Minibinder design against a bacterial DUF3830 family protein

Target sequence: MKRIKISFIDEKVEAVAVLLEDKAPETCKCIWNVLEKPFENYAVHAMWTGRELSLGIPAEKFPNDEGLNIPPENQTVIPIPGDLIWNAYFPYQWQGNPKPVYDFGIFYGRESRLLLPVGWRPSNRFGEIVENLSKFAEVAARCQIEGRKRLRVERLEK

Starting binder: SEKEVLIDILMAASINPDAEFDEEAMKILKKNPDVYDAYRRFKAGDPVGYFLMKENADELQRQ

The predicted pose of the binder on its target:
């Protein structure tokens, strides 16, 4: 089973997740390919869904916009702690935003709903954190007070 | 509506802090000084900016 590492760069706290390749094959394939090289970005605490960090994947990681072609797979509206959730949004799907938006969602705590101002958003559940969720969640929760934090995502090739 | 544009700006920015918006969306944002102040602080990495963005997003949704 393919594994990835998700790290808070500055806090030096990391978690390990497994990819749910049987349940979300196209999502996992796309994400694994993106991670041929590690990527970093600021994660932002969700404003509406609850205990989630949203980690935008730069559109440049998808040179042919192939992230927009991932079908619905293993979808949920009620994610649980440790769930990795995928969403992609077309150019101008949000008014005024000309580029695709690729959301690598990391749910770290209870009482979350994939419910946005535009309504319920069933989303692809493609992975789950299996190591160090508790410490990872402590740092993630601080984003509500400390603001955005830098994450690094990379393959674990072992 | 302008409210819908503001909500969309905050949604896109809350997922990808590097999100950029076209000229018309930025005009709407700048016409709303509390929302714009929160956005500017957030883009600069100010943790007060995140808190203010969340408060403004909640208020817009209640309207």
């Amino acid at each position: 089973m393919k594994r990835i590492k998700i790290s808070f760069i500055d806090e030096k706290v990391e978690a390990v997740a497994v990819l749910l390749e049987d349940k979300a094959p196209e999502t996992c394939k796309c994400i694994w390919n993106v991670l041929e090289k590690p990527f970093e970005n600021y994660a932002v605490h969700a404003m509406w869904t609850g205990r989630e960090l949203s980690l935008g994947i730069p559109a440049e990681k998808f040179p042919n916009d192939e992230g927009l072609n991932i079908p619905p797979e293993n979808q949920t509206v009620i994610p649980i702690p440790g769930d990795l959730i995928w969403n992609a949004y077309f150019p101008y799907q949000w008014q005024g935003n000309p580029k695709p938006v690729y959301d690598f969602g990391i749910f770290y705590g209870r009482e979350s709903r994939l419910l946005l101002p535009v309504g319920w958003r069933p989303s692809n559940r493609f992975g789950e954190i299996v190591e160090n969720l508790s410490k990872f969640a402590e740092v993630a929760a601080r984003c509500q007070i400390e603001g955005r934090k830098r994450l690094r995502v990379e393959r674990l090739e072992k | 509506s302008e409210k819908e544009v503001l909500i969309d700006i905050l949604m896109a920015a809350s997922i990808n802090p590097d999100a950029e918006f076209d000229e018309e969306a930025m005009k709407i944002l700048k016409k709303n000084p509390d929302v714009y102040d929160a956005y500017r602080r957030f883009k600069a990495g100010d943790p007060v900016g995140y808190f203010l963005m969340k408060e403004n997003a909640d208020e817009l949704q209640r309207q």

All structures and effects here are computational: a prediction, rather than an experiment, decides each outcome.

Round 1 combines L10W and I15N, and predicted affinity stays about level. In the binder's first helix, Trp10 only grazes the target, as leucine did. Asn15 gives up isoleucine's contacts with target Tyr89, Trp94 and Val101 but adds a hydrogen bond to Ser54, which may compensate. The starting design remains the best so far.

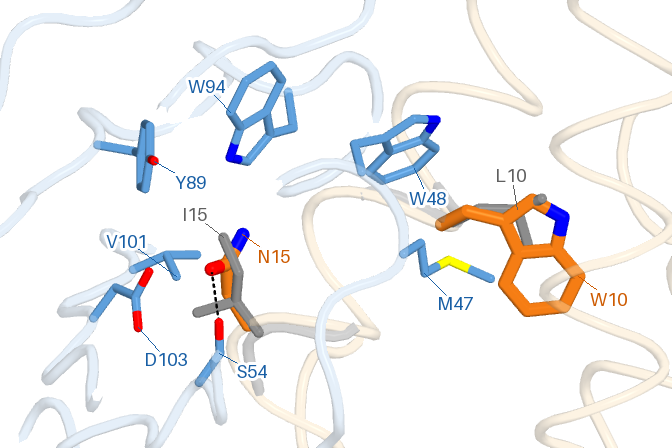
L10W and I15N near target Trp48, Ser54, Tyr89 and Trp94, with old side chains gray, new ones orange and target residues blue. In every panel, a dashed line is a polar contact in that particular model; the discussion ignores those that don't recur across predictions.

Round 2 tries E20D, with no appreciable predicted change. This binder loop residue hydrogen-bonds to target Asn97 through its backbone, which a shorter acidic side chain leaves intact. The mutation is not kept.

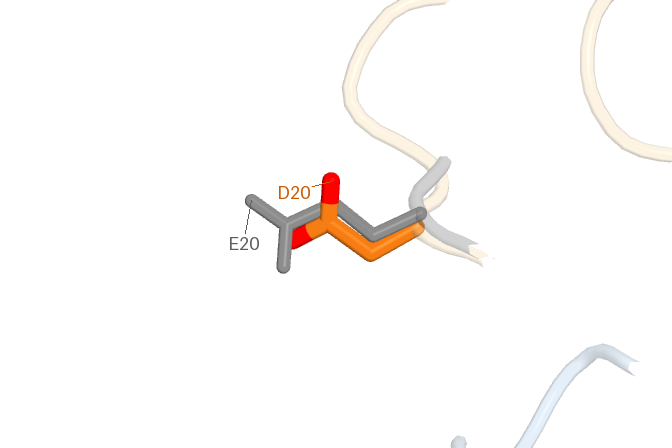
E20D, with no target residue close enough to be drawn.

Round 3 pairs P17D with D22K, for a large predicted loss. In the same binder loop, Pro17 lay against target Val44 and Asp22 made a backbone hydrogen bond with target Gly96. The variant cannot be placed reliably on the target. Losing proline's rigidity or reversing the charge at 22 could each unsettle the loop.

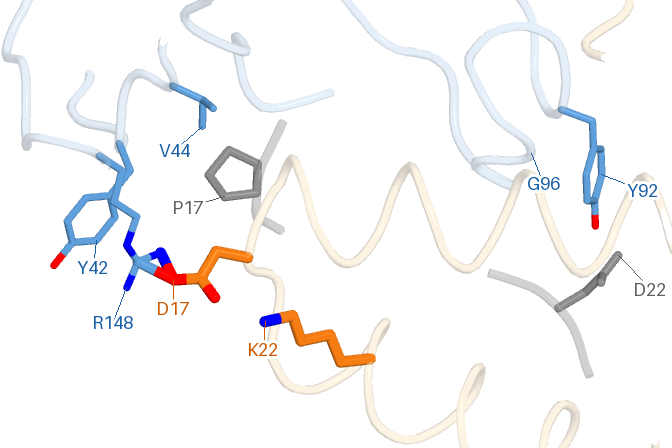
P17D and D22K near target Val44, Tyr92 and Gly96.

Round 4 makes F42Y in the binder's third helix, and the modelled interaction is essentially unchanged. Tyrosine keeps the contact with target Val44 and reaches Met47, while a few contacts elsewhere disappear. The added hydroxyl seems tolerated, but is not adopted.

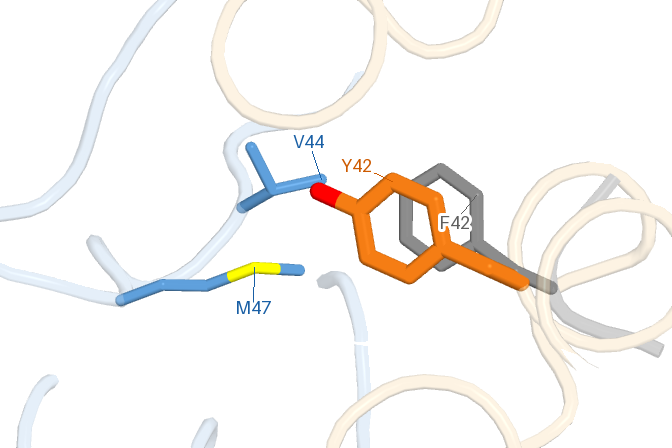
F42Y beside target Val44 and Met47.

Round 5 introduces E20Y and A25E, and predicted affinity falls sharply. Binder Glu20 had its backbone bond to target Asn97, and Ala25, in the second helix, sat against target Gly96. No dependable complex emerges. Either larger side chain might crowd this target loop, so the starting design stands.

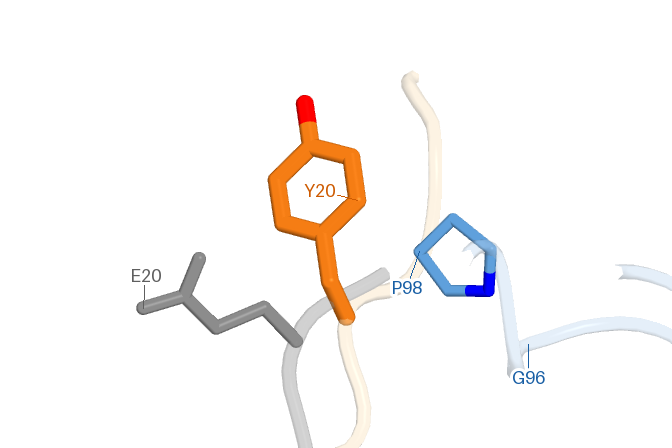
E20Y near target Gly96 and Pro98.

Round 6 brings D8I and L10P into the first helix, giving a predicted gain. Binder Ile8 loses aspartate's hydrogen bonds to target Gln95 but still rests against it and Trp94, an aromatic surface that plausibly suits a nonpolar neighbor. Pro10 hardly meets the target, although proline can bend a helix. Elsewhere, binder Ser1 bonds to target Gln95, Met11 reaches target Val118 and Asn16 bonds to the target's Ile57 backbone. Neither mutation can be credited alone, and together they make the best design so far.

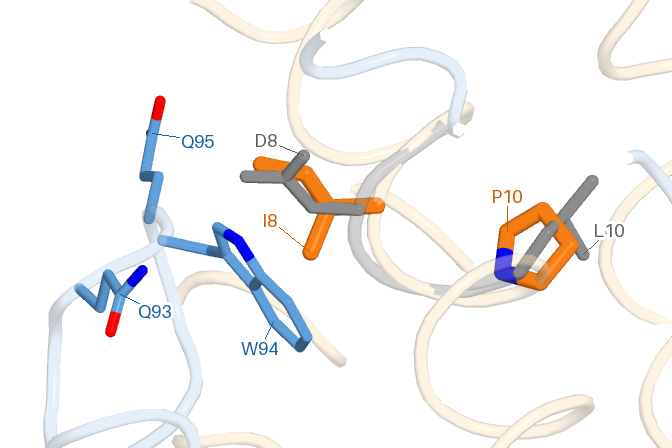
D8I and L10P with target Gln93, Trp94 and Gln95.

Round 7 tests V5S with Y50F, and the modelled interaction gets much weaker. Binder Ser5 trades a nonpolar contact with target Gln95 for a hydrogen bond. In the fourth helix, Phe50 stays against target His45 and Met47 but loses tyrosine's hydrogen bonds to the backbone of His45 and Ala46. The missing hydroxyl is a plausible cause, though V5S may contribute. Both are dropped.

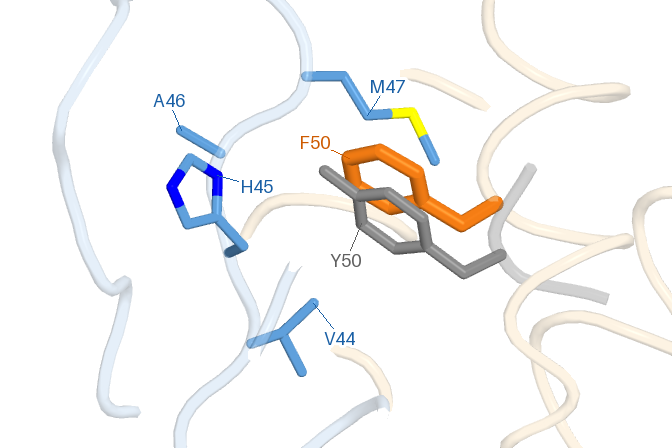
Y50F with target Val44, His45, Ala46 and Met47.

Round 8 changes the binder loop with F21L and D22N, and the result is a large predicted loss. Leu21, like phenylalanine, makes only faint contact. Asp22 had hydrogen-bonded to target Tyr92 and nestled against Pro98, whereas Asn22 loses both and bonds to Gln95. The loop seems to shift, through loss of the charge, the ring or both, and the pair is discarded.

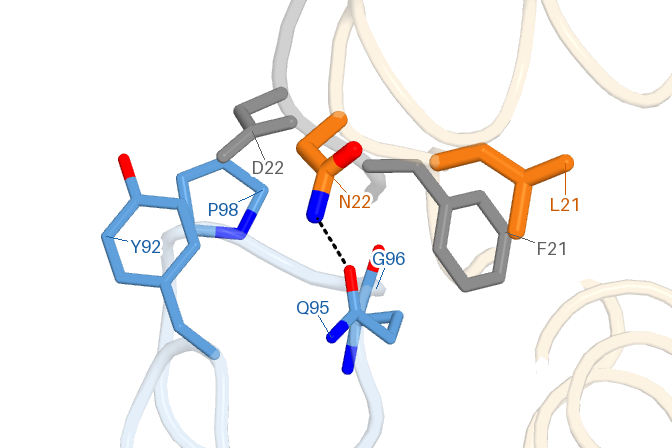
F21L and D22N near target Tyr92, Gln95, Gly96 and Pro98.

Round 9 combines P10K and A19I, and predicted affinity drops steeply. Binder Lys10 remains peripheral, while Ile19 in the loop makes firmer contact with target Val101 than alanine did. These local contacts do not explain the loss. Removing proline may reshape the helix, or isoleucine may be too bulky. Neither is retained.

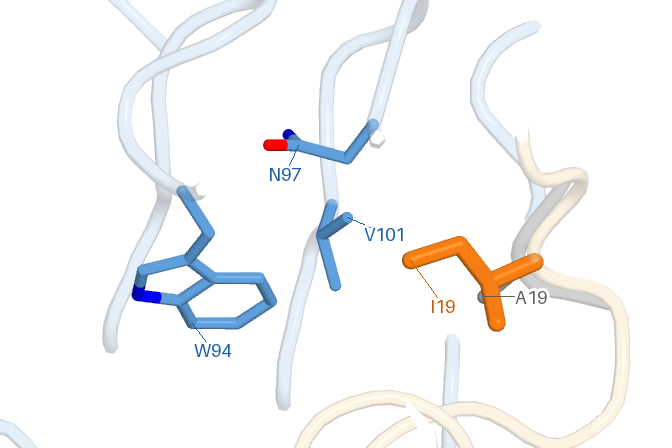
A19I near target Trp94, Asn97 and Val101.

Round 10 makes A19V alone, and the modelled interaction gets stronger. Binder Val19 settles against target Val101, which alanine only brushed. Binder Ser14 also gains a backbone bond to target Ser54, and Ile15 meets target Trp94. A small branched side chain appears to fill this nonpolar spot. Isoleucine reached it too, so round 9's loss may reflect its extra carbon or P10K. This becomes the best design so far.

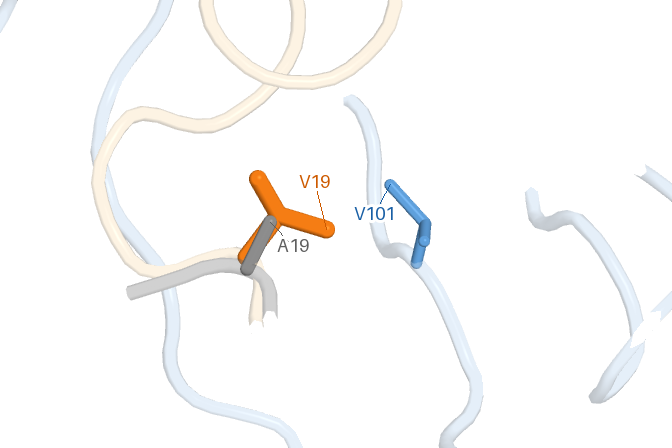
A19V beside target Val101.

Round 11 tries F21T, producing a large predicted loss and no trustworthy placement of the binder. Its Phe21 only skimmed target Gly96 and Pro98, so direct contacts explain little. The ring may instead support the binder's own loop, which would also fit the result with leucine in round 8. Phe21 stays.

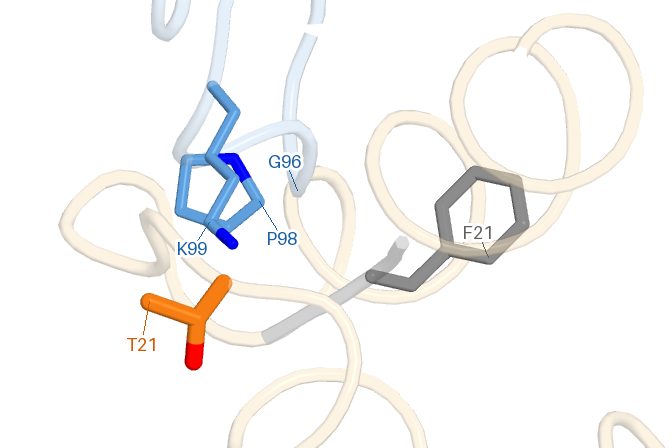
F21T laid onto the earlier design's pose, near target Gly96, Pro98 and Lys99.

Round 12 places D58V in the fourth helix, and predicted affinity falls. Binder Asp58 hydrogen-bonded to target Trp48, whereas valine makes no lasting contact. Binder Gln61 picks up a bond to Trp48, apparently without making up the difference. An acceptor for the tryptophan's ring NH seems useful here, and Asp58 is retained.

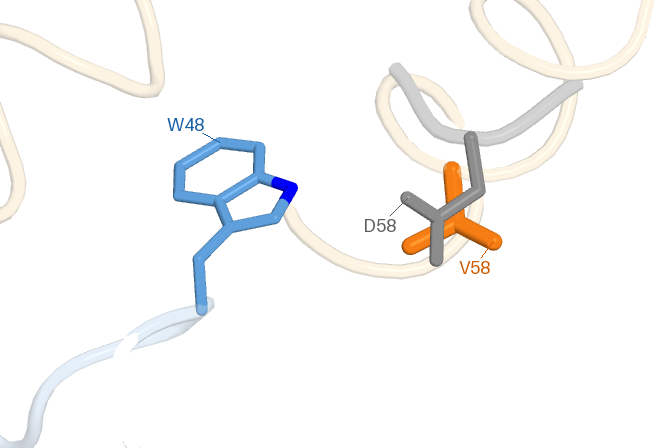
D58V beside target Trp48.

With D22L and A44V in round 13, the modelled interaction weakens greatly, and the binder's position becomes uncertain. Leucine cannot reproduce the side-chain hydrogen bond from binder Asp22 to target Tyr92, while Ala44, in the third helix, had only slight contact with target Arg148. Every replacement of Asp22 has accompanied a large loss, which points to its importance, though always alongside another mutation. Both are set aside.

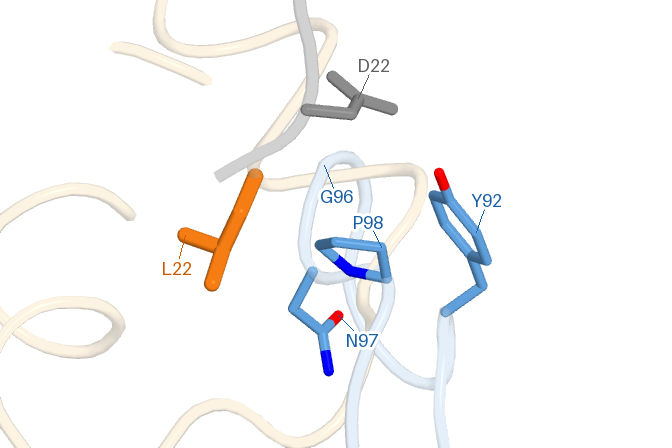
D22L laid onto the earlier design's pose, near target Tyr92, Gly96 and Pro98.

Round 14 pairs M11Q with F42D, and predicted affinity plunges, leaving no reliable model of the complex. Binder Met11 sat among target Trp48, Trp94, Leu116, Pro117 and Val118, and binder Phe42 covered target Val44 and Met47. Both mutations put polar groups against greasy surfaces, so either could be responsible. Neither is carried forward.

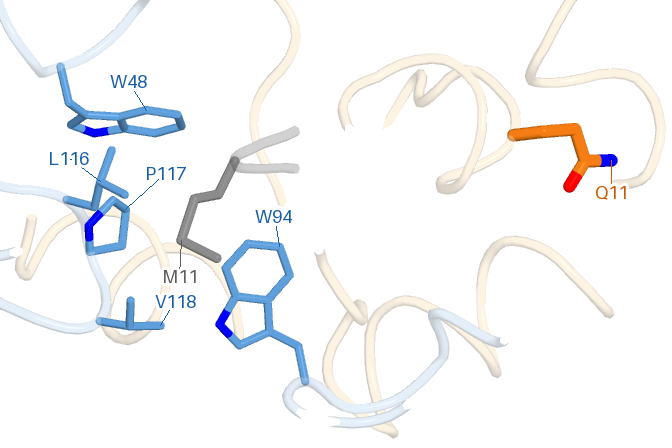
M11Q laid onto the earlier design's pose, among target Trp48, Trp94, Leu116, Pro117 and Val118.

Round 15 introduces E4K and Y50W, for a predicted gain. Binder position 4, in the first helix, stays on the fringe of target Gln95. Trp50 lies against target His45 and Met47 and hydrogen-bonds to the His45 backbone, while binder Lys54 gains a bond to the Met47 backbone. Tryptophan, like tyrosine and unlike phenylalanine, is an aromatic hydrogen-bond donor, which may be what this site needs. Its contribution is not isolated, and both mutations enter the best design so far.

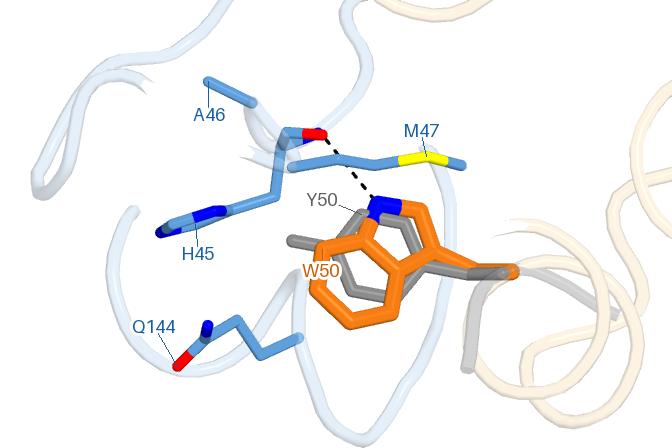
Y50W with target His45, Ala46, Met47 and Gln144.

Round 16 tests K4Q and Q61M, and predicted affinity holds steady. Binder Gln4 is as marginal as lysine, suggesting that a positive charge there matters little. Met61, in the fourth helix, adds target Trp48 to the existing Pro117 contact without evident benefit. Neither is adopted.

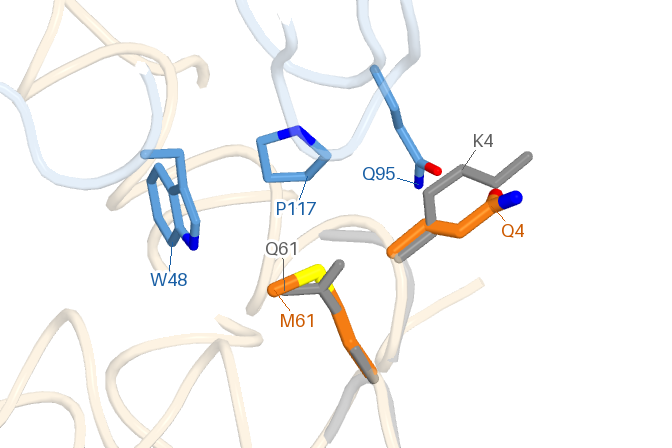
K4Q and Q61M near target Trp48, Gln95 and Pro117.

Round 17 combines S14F and I15S, and the modelled interaction becomes far weaker. Binder Phe14 reaches target Trp48 but loses the backbone bond to Ser54. Binder Ser15 keeps target Asp103 and bonds to the Gly56 backbone, but gives up Trp94 and Leu116. Asparagine was tolerated at 15 in round 1, so polarity alone is an unlikely explanation. Serine may be too small, or phenylalanine may displace the helix. Both are rejected.

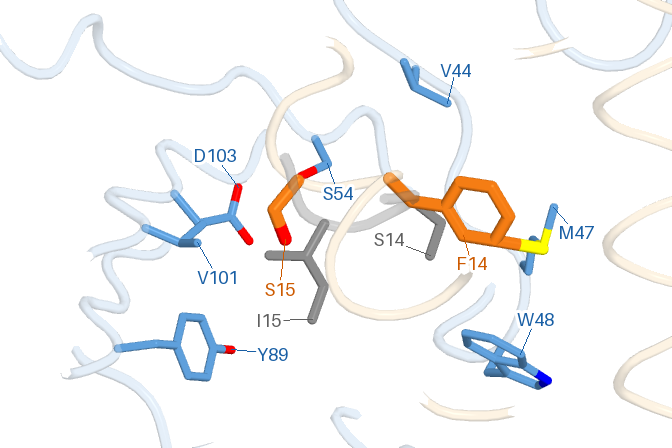
S14F and I15S near target Met47, Trp48, Ser54 and Asp103.

Round 18 makes K4I and S14H, with little predicted difference. Binder Ile4 remains peripheral. His14 spreads over target Ala46, Met47 and Trp48 and bonds to the Met47 backbone in place of Ser54, while binder Ile15 loses target Trp94. The changes may cancel, and position 14 appears able to hold a ring. Neither mutation is kept.

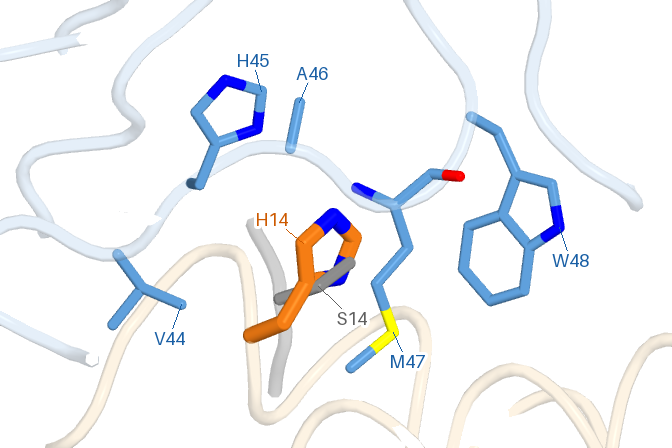
S14H with target Ala46, Met47 and Trp48.

The best design overall comes from round 15 and carries E4K, D8I, L10P, A19V and Y50W. Its predicted affinity is far above that of the starting design, and its interface is modelled with confidence.

Final binder: SEKKVLIIIPMAASINPDVEFDEEAMKILKKNPDVYDAYRRFKAGDPVGWFLMKENADELQRQ

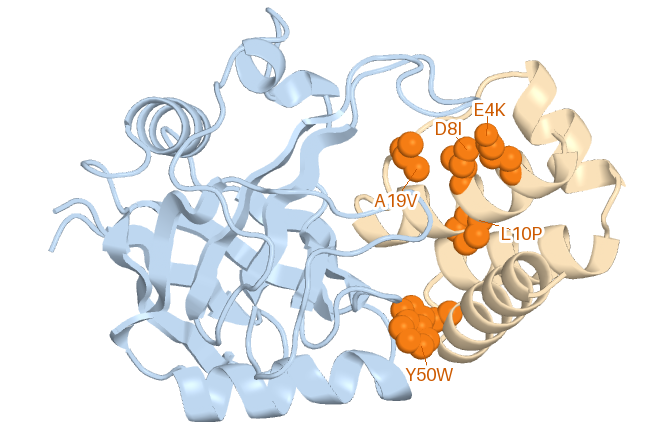
The final complex, with the target pale blue, the binder pale orange and the side chains that differ from the start as orange spheres.

Against this target, the predictions favor a first helix that presents nonpolar side chains: Ile8 against target Trp94, Met11 between target Trp48, Trp94 and Pro117, and Ile15 beside target Leu116, with Pro10 alongside them. In the binder loop, they favor valine at 19 for target Val101, phenylalanine at 21 and aspartate at 22 for target Tyr92. The target's Val44 to Trp48 stretch suits an aromatic residue at binder position 42, an aromatic donor at 50 and an acceptor such as aspartate at 58. Binder positions 4 and 61 appear permissive.

The clearest changes to avoid, each predicted to cost affinity on its own, are F21T and D58V. Paired mutations also argue, less directly, against replacing binder Asp22, putting polar groups at 11 and 42, removing the donor at 50, or combining a large residue at 14 with a small one at 15.